User: What surface does this minibinder cover on its target, argininosuccinate lyase from Hyphomicrobiales?

Target, possibly a single domain: MSQVRNFAVAISLASAVFSTQAIAENLKFDIENSSDYTISSFQANEGDGWSDNWLGGNEVGPGEAMTLEFVKDGPCDIEVRVGWRTTDGGQEMGEPWQINICDAHTVYFDGEQVTYD

Starting binder: PPPEPRLVEALEYDDGNLIEVYFLALNIAEVERLLEEFLREEGLDADDYDIEIVIMLPGQNAPIEDYYNVGGRVLHRVTLRRRRGRRRR

Computed backbone of the complex, before any changes:
Amino acid sequence: MSQVRNFAVAISLASAVFSTQAIAENLKFDIENSSDYTISSFQANEGDGWSDNWLGGNEVGPGEAMTLEFVKDGPCDIEVRVGWRTTDGGQEMGEPWQINICDAHTVYFDGEQVTYD
Amino acid sequence: PPPEPRLVEALEYDDGNLIEVYFLALNIAEVERLLEEFLREEGLDADDYDIEIVIMLPGQNAPIEDYYNVGGRVLHRVTLRRRRGRRRR
Repeated sequence: MSQVRNFAVAISLASAVFSTQAIAENLKFDIENSSDYTISSFQANEGDGWSDNWLGGNEVGPGEAMTLEFVKDGPCDIEVRVGWRTTDGGQEMGEPWQINICDAHTVYFDGEQVTYD
Repeated sequence: PPPEPRLVEALEYDDGNLIEVYFLALNIAEVERLLEEFLREEGLDADDYDIEIVIMLPGQNAPIEDYYNVGGRVLHRVTLRRRRGRRRR
């Protein structure tokens, strides 16, 4: 077996390589694109400026969704914004929206406003 | 050069009815390719599982703090939950 070049089968103890973290809550939520446009990026501002793009190299096309999980160690009331893919392959950043990310299960982007439930 | 997409860790629970696999990848397409390789190597059939893919951000309680945004790749967790009619007893 290709042991692993990455990994042997079966049992793996979680490695001690990841750092001890402060006690924090993990939050999992979906973003859902109900617009006709492609979301090219998703950023959050927890009060210290805009984050890096949380989608990595993923995009969210019309009618698609993406699930994200992060460690909640800041305020629940945050700003979010998405970038919208333009026809020339560039990106146009949308307006920021205030949401309570601690109560959000799905954040909906319809191209005009942001809602969540 | 940026690191290659790769499997970082796989954890198996409940006699294999729940498997979590972590991939460092640019996007879902890379994750799916790596997952196909994992399933083949482990002799597992994707049709036996409900599959969830989650993008994991920095600070997760997983072996990922050094892997966020490495050459444009982020950590993805794939959760394989064996479907009810396929569970082992």

Advisor: It covers an exposed strand edge, target Met66 to Phe70, and the neighbouring loop from Trp54 to Asn58. The binder's third strand pairs with that edge through backbone hydrogen bonds. All structures and outcomes here come from computation, not experiment.

User: What happens with binder mutations Gln60 to Asp and Pro63 to His?

Advisor: Both sit in a loop, where Gln60 grazes target Phe70 and Val71 and Pro63 makes no lasting contact. The design ranks about level with the start, which remains the baseline. The binder shifts, Asp60 brushes only target Val71, and His63 stays free, so little seems to be gained or given up.

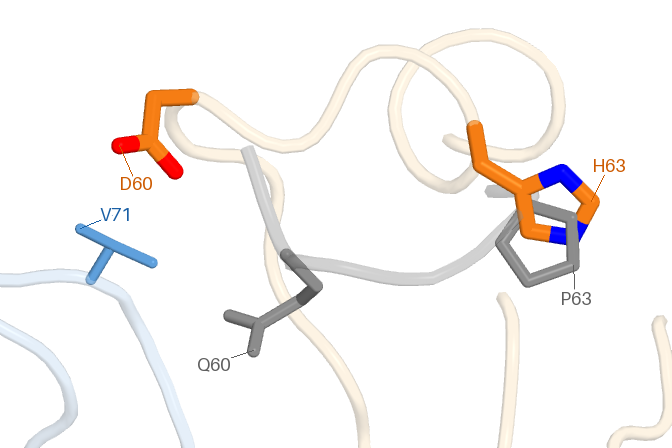
Gln60 to Asp and Pro63 to His near target Val71, with old side chains gray, new ones orange and target residues blue. Here and below, any dashes link polar atoms that lie close in one sampled model; the text goes by what most predictions agree on, which may be fewer bonds.

User: And Pro58 to Val with Asn69 to His?

Advisor: These loop residues lightly touch target Val71 and Asp52, respectively. The ranking is essentially unchanged. Val58 loses its contact, while His69 skims target Asp52 and Asn53, probably too faintly to matter.

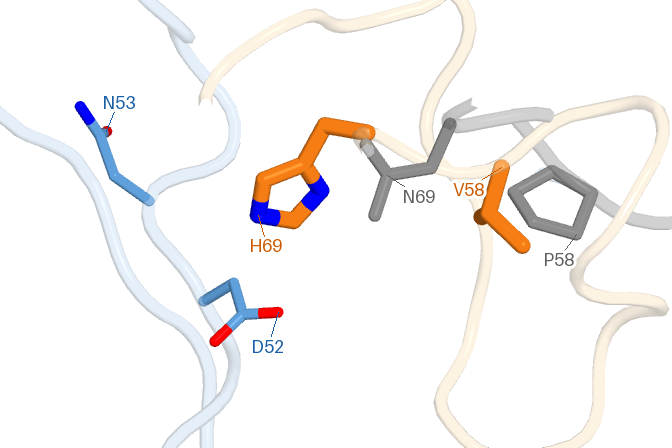
Asn69 to His and Pro58 to Val, with target Asp52 and Asn53.

User: What about Gln60 to Val, Asn61 to Leu, Asn69 to Lys and His76 to Leu?

Advisor: His76, on the fourth strand, hydrogen-bonds to target Asn58, while the three loop residues between them graze target Phe70, Val71 and Asp52. This design ranks lower. It has no reliably modelled position. Leucine cannot make the histidine's hydrogen bond, a plausible cause, though the other mutations may contribute.

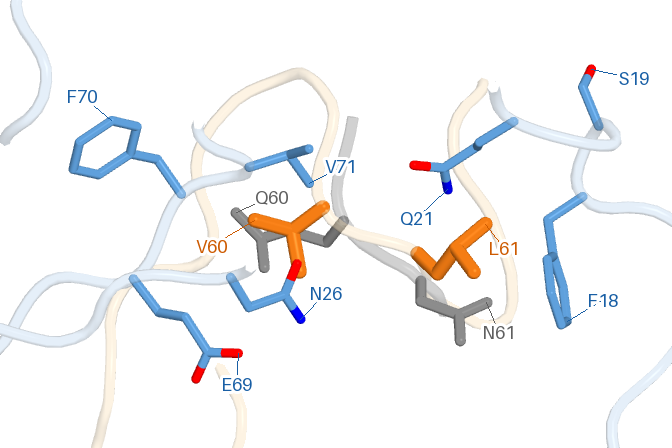
Gln60 to Val and Asn61 to Leu, overlaid on the baseline pose near target Phe18, Phe70 and Val71.

User: How do Glu52 to Gln, Ile53 to Arg, Leu57 to Lys and Glu65 to His fare?

Advisor: Glu52 forms a salt bridge with target Lys28, Ile53 brushes target Thr67, and Glu65 is free. Leu57, just past the third strand, rests against target Trp54 and Phe70 and bonds to the Glu69 backbone. The predicted loss is large. The binder's placement becomes uncertain, but removing a salt bridge and putting a charge beside aromatic rings could both be costly.

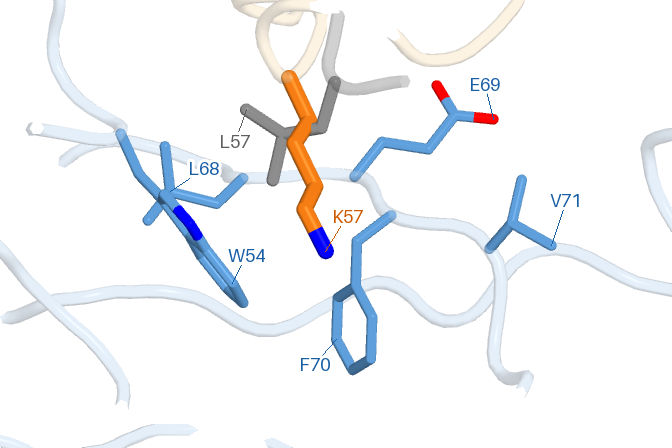
Leu57 to Lys among target Trp54, Leu68 and Phe70.

User: What of Glu9 to Trp and Glu65 to Arg?

Advisor: Neither Glu9, on the first strand, nor loop residue Glu65 holds onto the target. There is no clear predicted change. The replacements also stay unengaged, which may be why, although the pose moves and binder Tyr68 meets target Asp52.

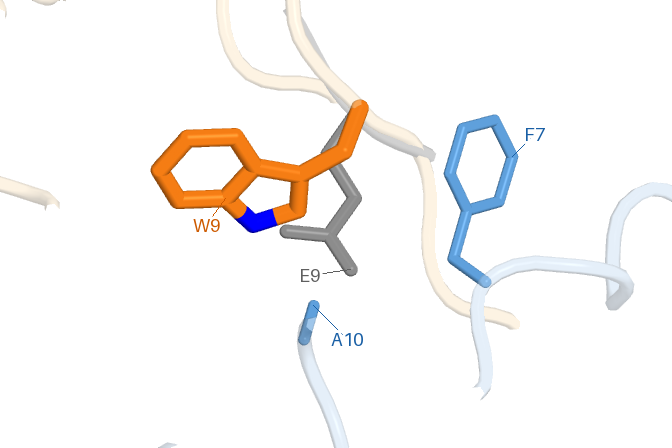
Glu9 to Trp, with target Phe7 and Ala10.

User: And Leu7 to Ile, Glu9 to Tyr, Gln60 to Ile and Arg73 to Leu?

Advisor: Only Gln60 reaches the target, faintly, at Phe70 and Val71. The design ranks alongside the baseline. Ile60 now lies against target Asn45, Glu46 and Ser51, and the shifted binder adds packing elsewhere, so extra contact alone does not ensure a gain.

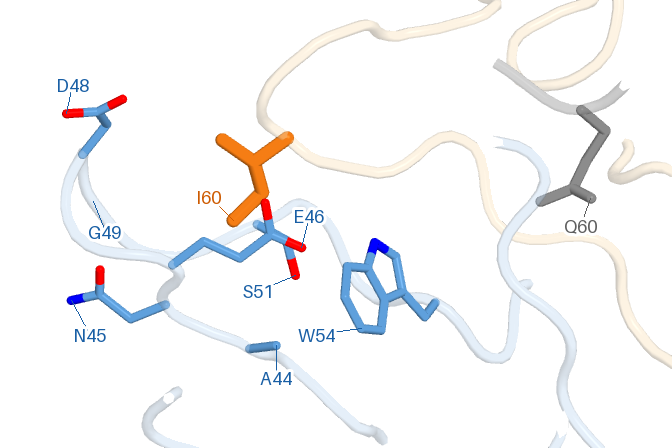
Gln60 to Ile beside target Asn45, Glu46 and Ser51.

User: What do Glu12 to Asp and Leu26 to Val do?

Advisor: Glu12, on the first strand, skims target Ala10. Loop residue Leu26 sits against target Gly57, and their backbones hydrogen-bond. The ranking holds steady. Asp12 loses its touch, but Val26 keeps both interactions, as expected if they depend little on this side chain's length.

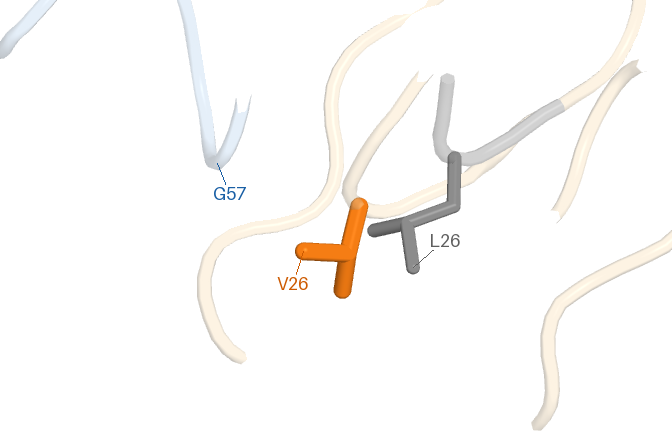
Leu26 to Val next to target Gly57.

User: How about Val54 to Thr and Met56 to Leu?

Advisor: Both lie on the third strand, Val54 against target Thr67, Leu68 and Glu69, and Met56 just reaching that glutamate. This is a predicted gain, and the design becomes the baseline. Thr54 keeps the same neighbours, while Leu56 settles against target Glu69. Threonine retains valine's strand-friendly branching and adds a hydroxyl that may suit this partly polar surface, but either mutation could be responsible.

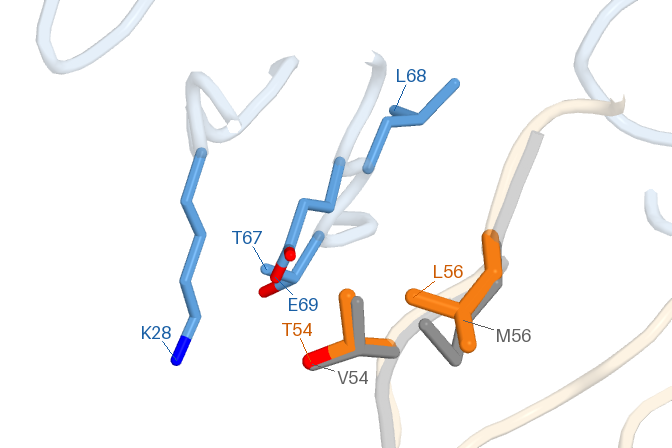
Val54 to Thr and Met56 to Leu, with target Lys28, Thr67, Leu68 and Glu69.

User: And Ile55 to His with Asn61 to Trp?

Advisor: Ile55 nestles among target Leu55, Asn58 and Met66, with backbone bonds to Thr67 and Glu69. Binder Asn61 now leans on target Val71. The design ranks far lower, with no dependable pose. A polar ring probably fits poorly in isoleucine's largely greasy site, and the bulky tryptophan may also interfere.

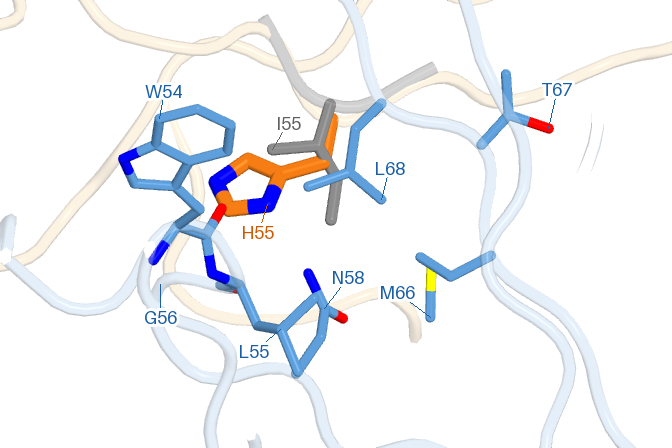
Ile55 to His, overlaid on the baseline pose near target Leu55, Asn58 and Met66.

User: What comes of Ile53 to Tyr and Arg77 to Glu?

Advisor: Ile53 grazes target Thr67. Arg77, on the fourth strand, forms a salt bridge with target Glu69, though it also lies near positive Lys28. The result is a predicted loss. Tyr53 still only grazes, while Glu77 faces the like-charged target Glu69, and binder Glu52 loses its bridge to target Lys28. Disrupted charge pairing is the likely reason.

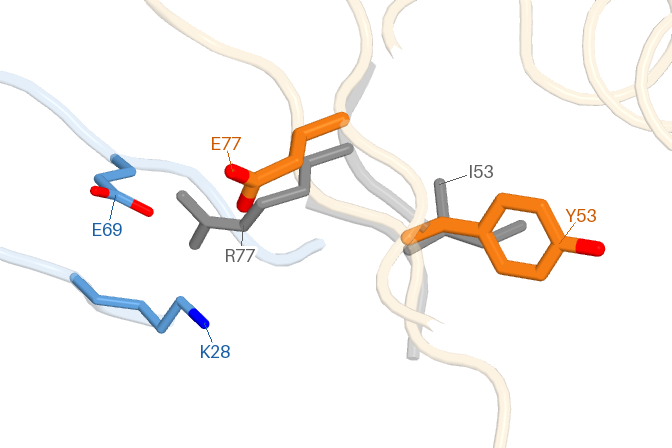
Arg77 to Glu and Ile53 to Tyr, with target Lys28 and Glu69.

User: What about Glu52 to Ser, Thr54 to Gln, Asn61 to Leu and Arg77 to Tyr?

Advisor: Glu52 and Arg77 supply those two salt bridges, Thr54 lies along target Thr67 to Glu69, and Asn61 meets target Val71. A large predicted loss follows. No trustworthy pose emerges, but neutral replacements cannot keep either bridge, which may explain part of it.

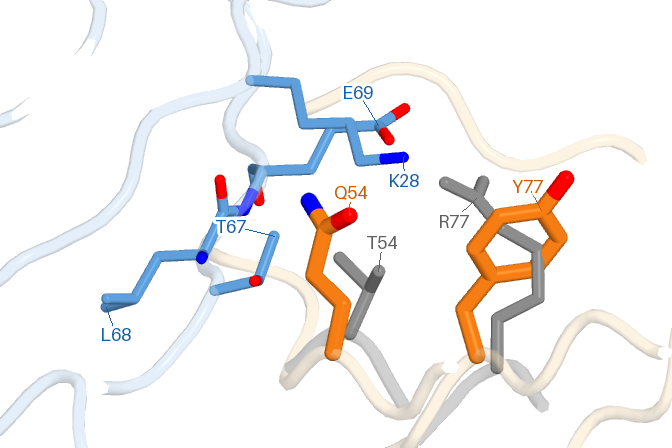
Thr54 to Gln and Arg77 to Tyr, overlaid on the baseline pose by target Lys28, Thr67 and Glu69.

User: And Asn27 to Leu with Leu57 to His?

Advisor: Loop residue Asn27 contacts target Asn58. Leu57 lies against target Trp54 and Leu68 to Phe70, bonding to the Glu69 backbone. This pair ranks far lower, and the binder cannot be placed with confidence. Histidine may be too polar for that aromatic patch, though its effect is not isolated.

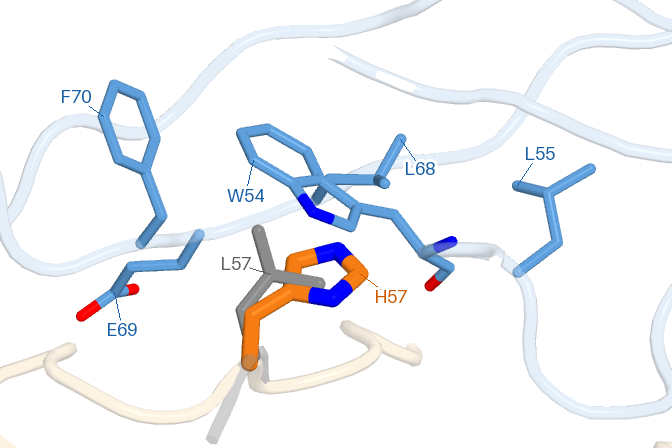
Leu57 to His, overlaid on the baseline pose among target Trp54, Leu68 and Phe70.

User: How do Asn27 to His, Leu56 to Asn, Gln60 to Asn and Gly72 to Glu compare?

Advisor: Asn27 rests on target Asn58 and Leu56 on target Glu69. Gln60 is now free, and Gly72 skims target Gly56 and Gly57. Together the mutations give a large predicted loss. His27 contacts target Gly57 and Asn58, Asn60 brushes target Ala24, Val71 and Asp73, and Glu72 skims the same glycines. Asn56 hardly reaches target Glu69, so looser packing along the strand is one possible cause.

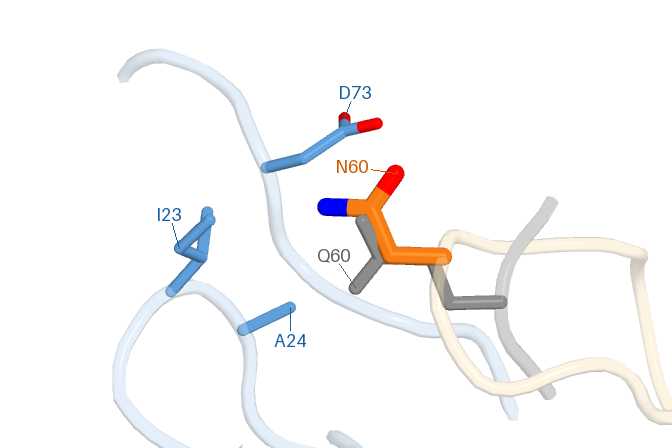
Gln60 to Asn near target Ile23, Ala24 and Asp73.

User: What happens with Leu57 to Ala and Gln60 to Arg?

Advisor: Leu57 covers target Trp54 and Leu68 to Phe70, whereas Gln60 has no regular partner. The design ranks far higher and becomes the baseline. Ala57 keeps the backbone bond to target Glu69 and contacts Trp54 and Val71, while binder Arg60 stays unpaired. Binder Pro58 reaches target Asp52, and binder Ile55 leaves target Asn58. A small nonpolar side chain may let the loop settle better, though arginine could also help near this acidic surface.

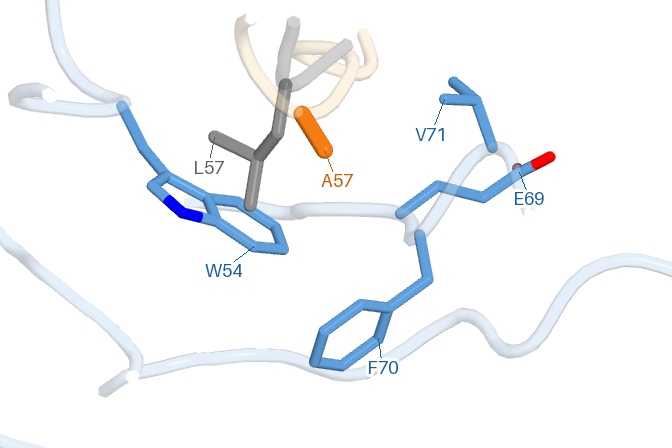
Leu57 to Ala, with target Trp54, Glu69, Phe70 and Val71.

User: And Ala57 to Leu with Gly71 to Trp?

Advisor: Ala57 touches target Trp54 and Val71, and loop residue Gly71 has no stable contact. This design ranks lower. Leu57 touches more of the target, including Phe29, Leu68 and Phe70, but binder Pro58 loses target Asp52. That supports a preference for alanine, although Trp71, which stays off the target, might strain its own loop.

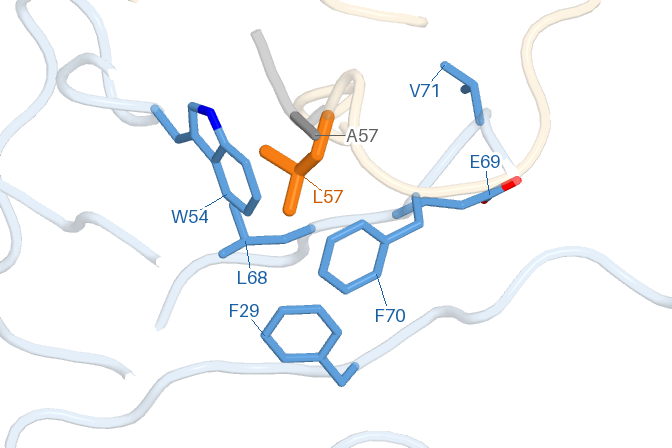
Ala57 to Leu among target Phe29, Trp54, Leu68 and Phe70.

User: What of Thr54 to Val and Ile55 to Met?

Advisor: Thr54 lies on target Thr67 and Leu68, and Ile55 on target Leu55, Met66 and Leu68. The prediction is a large loss. Those contacts and the backbone bonds survive a shift in pose, and Met55 adds target Asn58, so contacts do not explain it. Losing isoleucine's rigid branching or threonine's hydroxyl might matter.

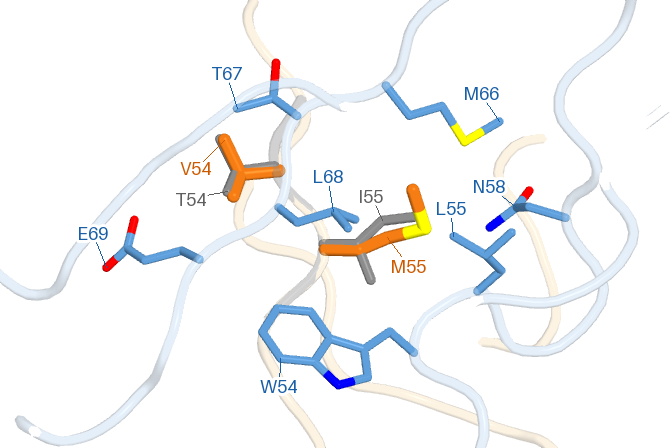
Ile55 to Met and Thr54 to Val, with target Leu55, Met66, Thr67 and Leu68.

User: How about Glu30 to Gln, Glu65 to Pro, Asp66 to Glu and Asn69 to Gln?

Advisor: Glu30 is on the helix and the others in a loop, none steadily touching the target. They bring a predicted gain, making this the baseline. Glu66 comes near the like-charged target Asp52, but elsewhere binder Arg60 forms a salt bridge with target Asp48, binder Asn61 hydrogen-bonds to target Glu46, and binder Pro63 meets target Val71. A reshaped loop or reduced negative charge could account for it, with no single mutation isolated.

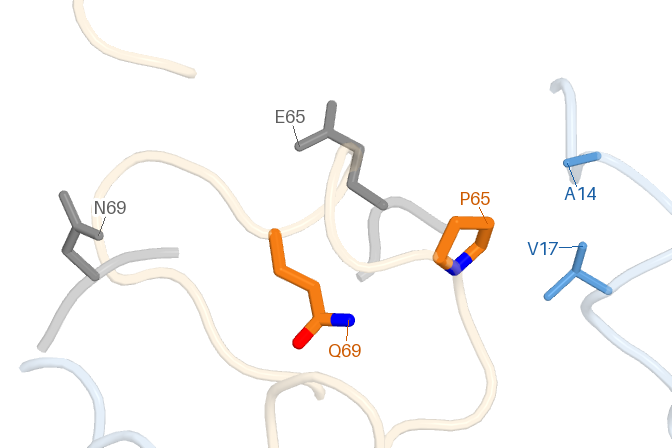
Glu65 to Pro and Asn69 to Gln, with target Ala14 and Val17.

User: And Leu26 to Asn with Ile28 to Val?

Advisor: Leu26 bonds to the backbone of target Gly57. Ile28, at the start of the helix, makes a backbone hydrogen bond to target Asn58 and presses against it and Met66. The design ranks far lower. Both bonds persist, but the shorter Val28 loses that packing, a likely contributor. As the pose moves, hydrogen bonds from binder Arg60 to target Lys72 and binder Asn61 to target Glu46 also disappear.

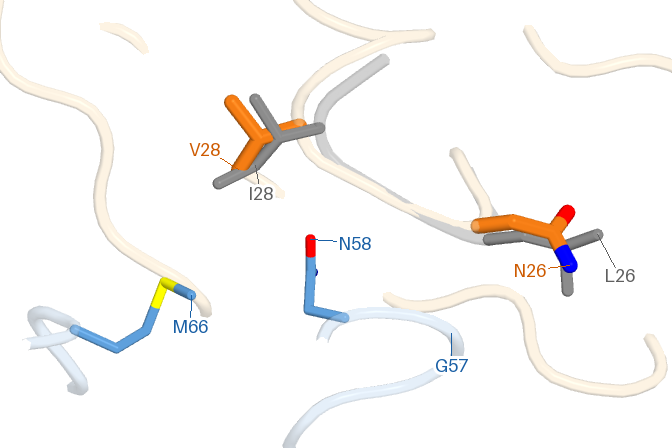
Leu26 to Asn and Ile28 to Val beside target Gly57, Asn58 and Met66.

User: Which design is best overall, and what does this target want?

Advisor: The best carries Val54 to Thr, Met56 to Leu, Leu57 to Ala, Gln60 to Arg, Glu30 to Gln, Glu65 to Pro, Asp66 to Glu and Asn69 to Gln. It ranks far higher than the start, with a confidently predicted interface.

Final binder: PPPEPRLVEALEYDDGNLIEVYFLALNIAQVERLLEEFLREEGLDADDYDIEITILAPGRNAPIPEYYQVGGRVLHRVTLRRRRGRRRR

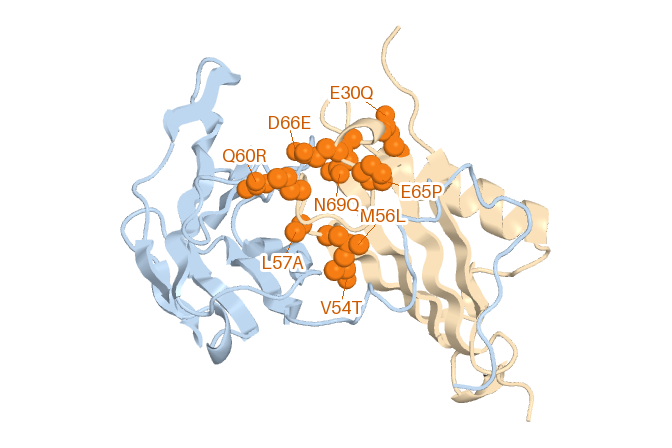
The whole final complex, with the target pale blue, the binder pale orange and side chains that differ from the start as orange spheres.

The predictions favor a binder strand paired with target Thr67 to Glu69, with branched, nonpolar Ile55 and Ile28 covering the patch around target Met66. Along the binder's strand they favor small polar Thr54, nonpolar Leu56 and then compact Ala57 beside target Trp54. Around this core, binder Glu52, Arg77 and Arg60 complement the charges of target Lys28, Glu69 and Asp48, while binder His76 and Asn61 hydrogen-bond to target Asn58 and Glu46. The final model also pairs the binder's first strand with target Arg5 and Phe7, though the value of that pairing is unclear.

The predictions disfavor designs with polar or charged side chains at binder positions 55 and 57, neutralized or reversed charges at 52 and 77, methionine at 55 or a shorter side chain at 28. Since the mutations all come in groups, each of these preferences remains an inference.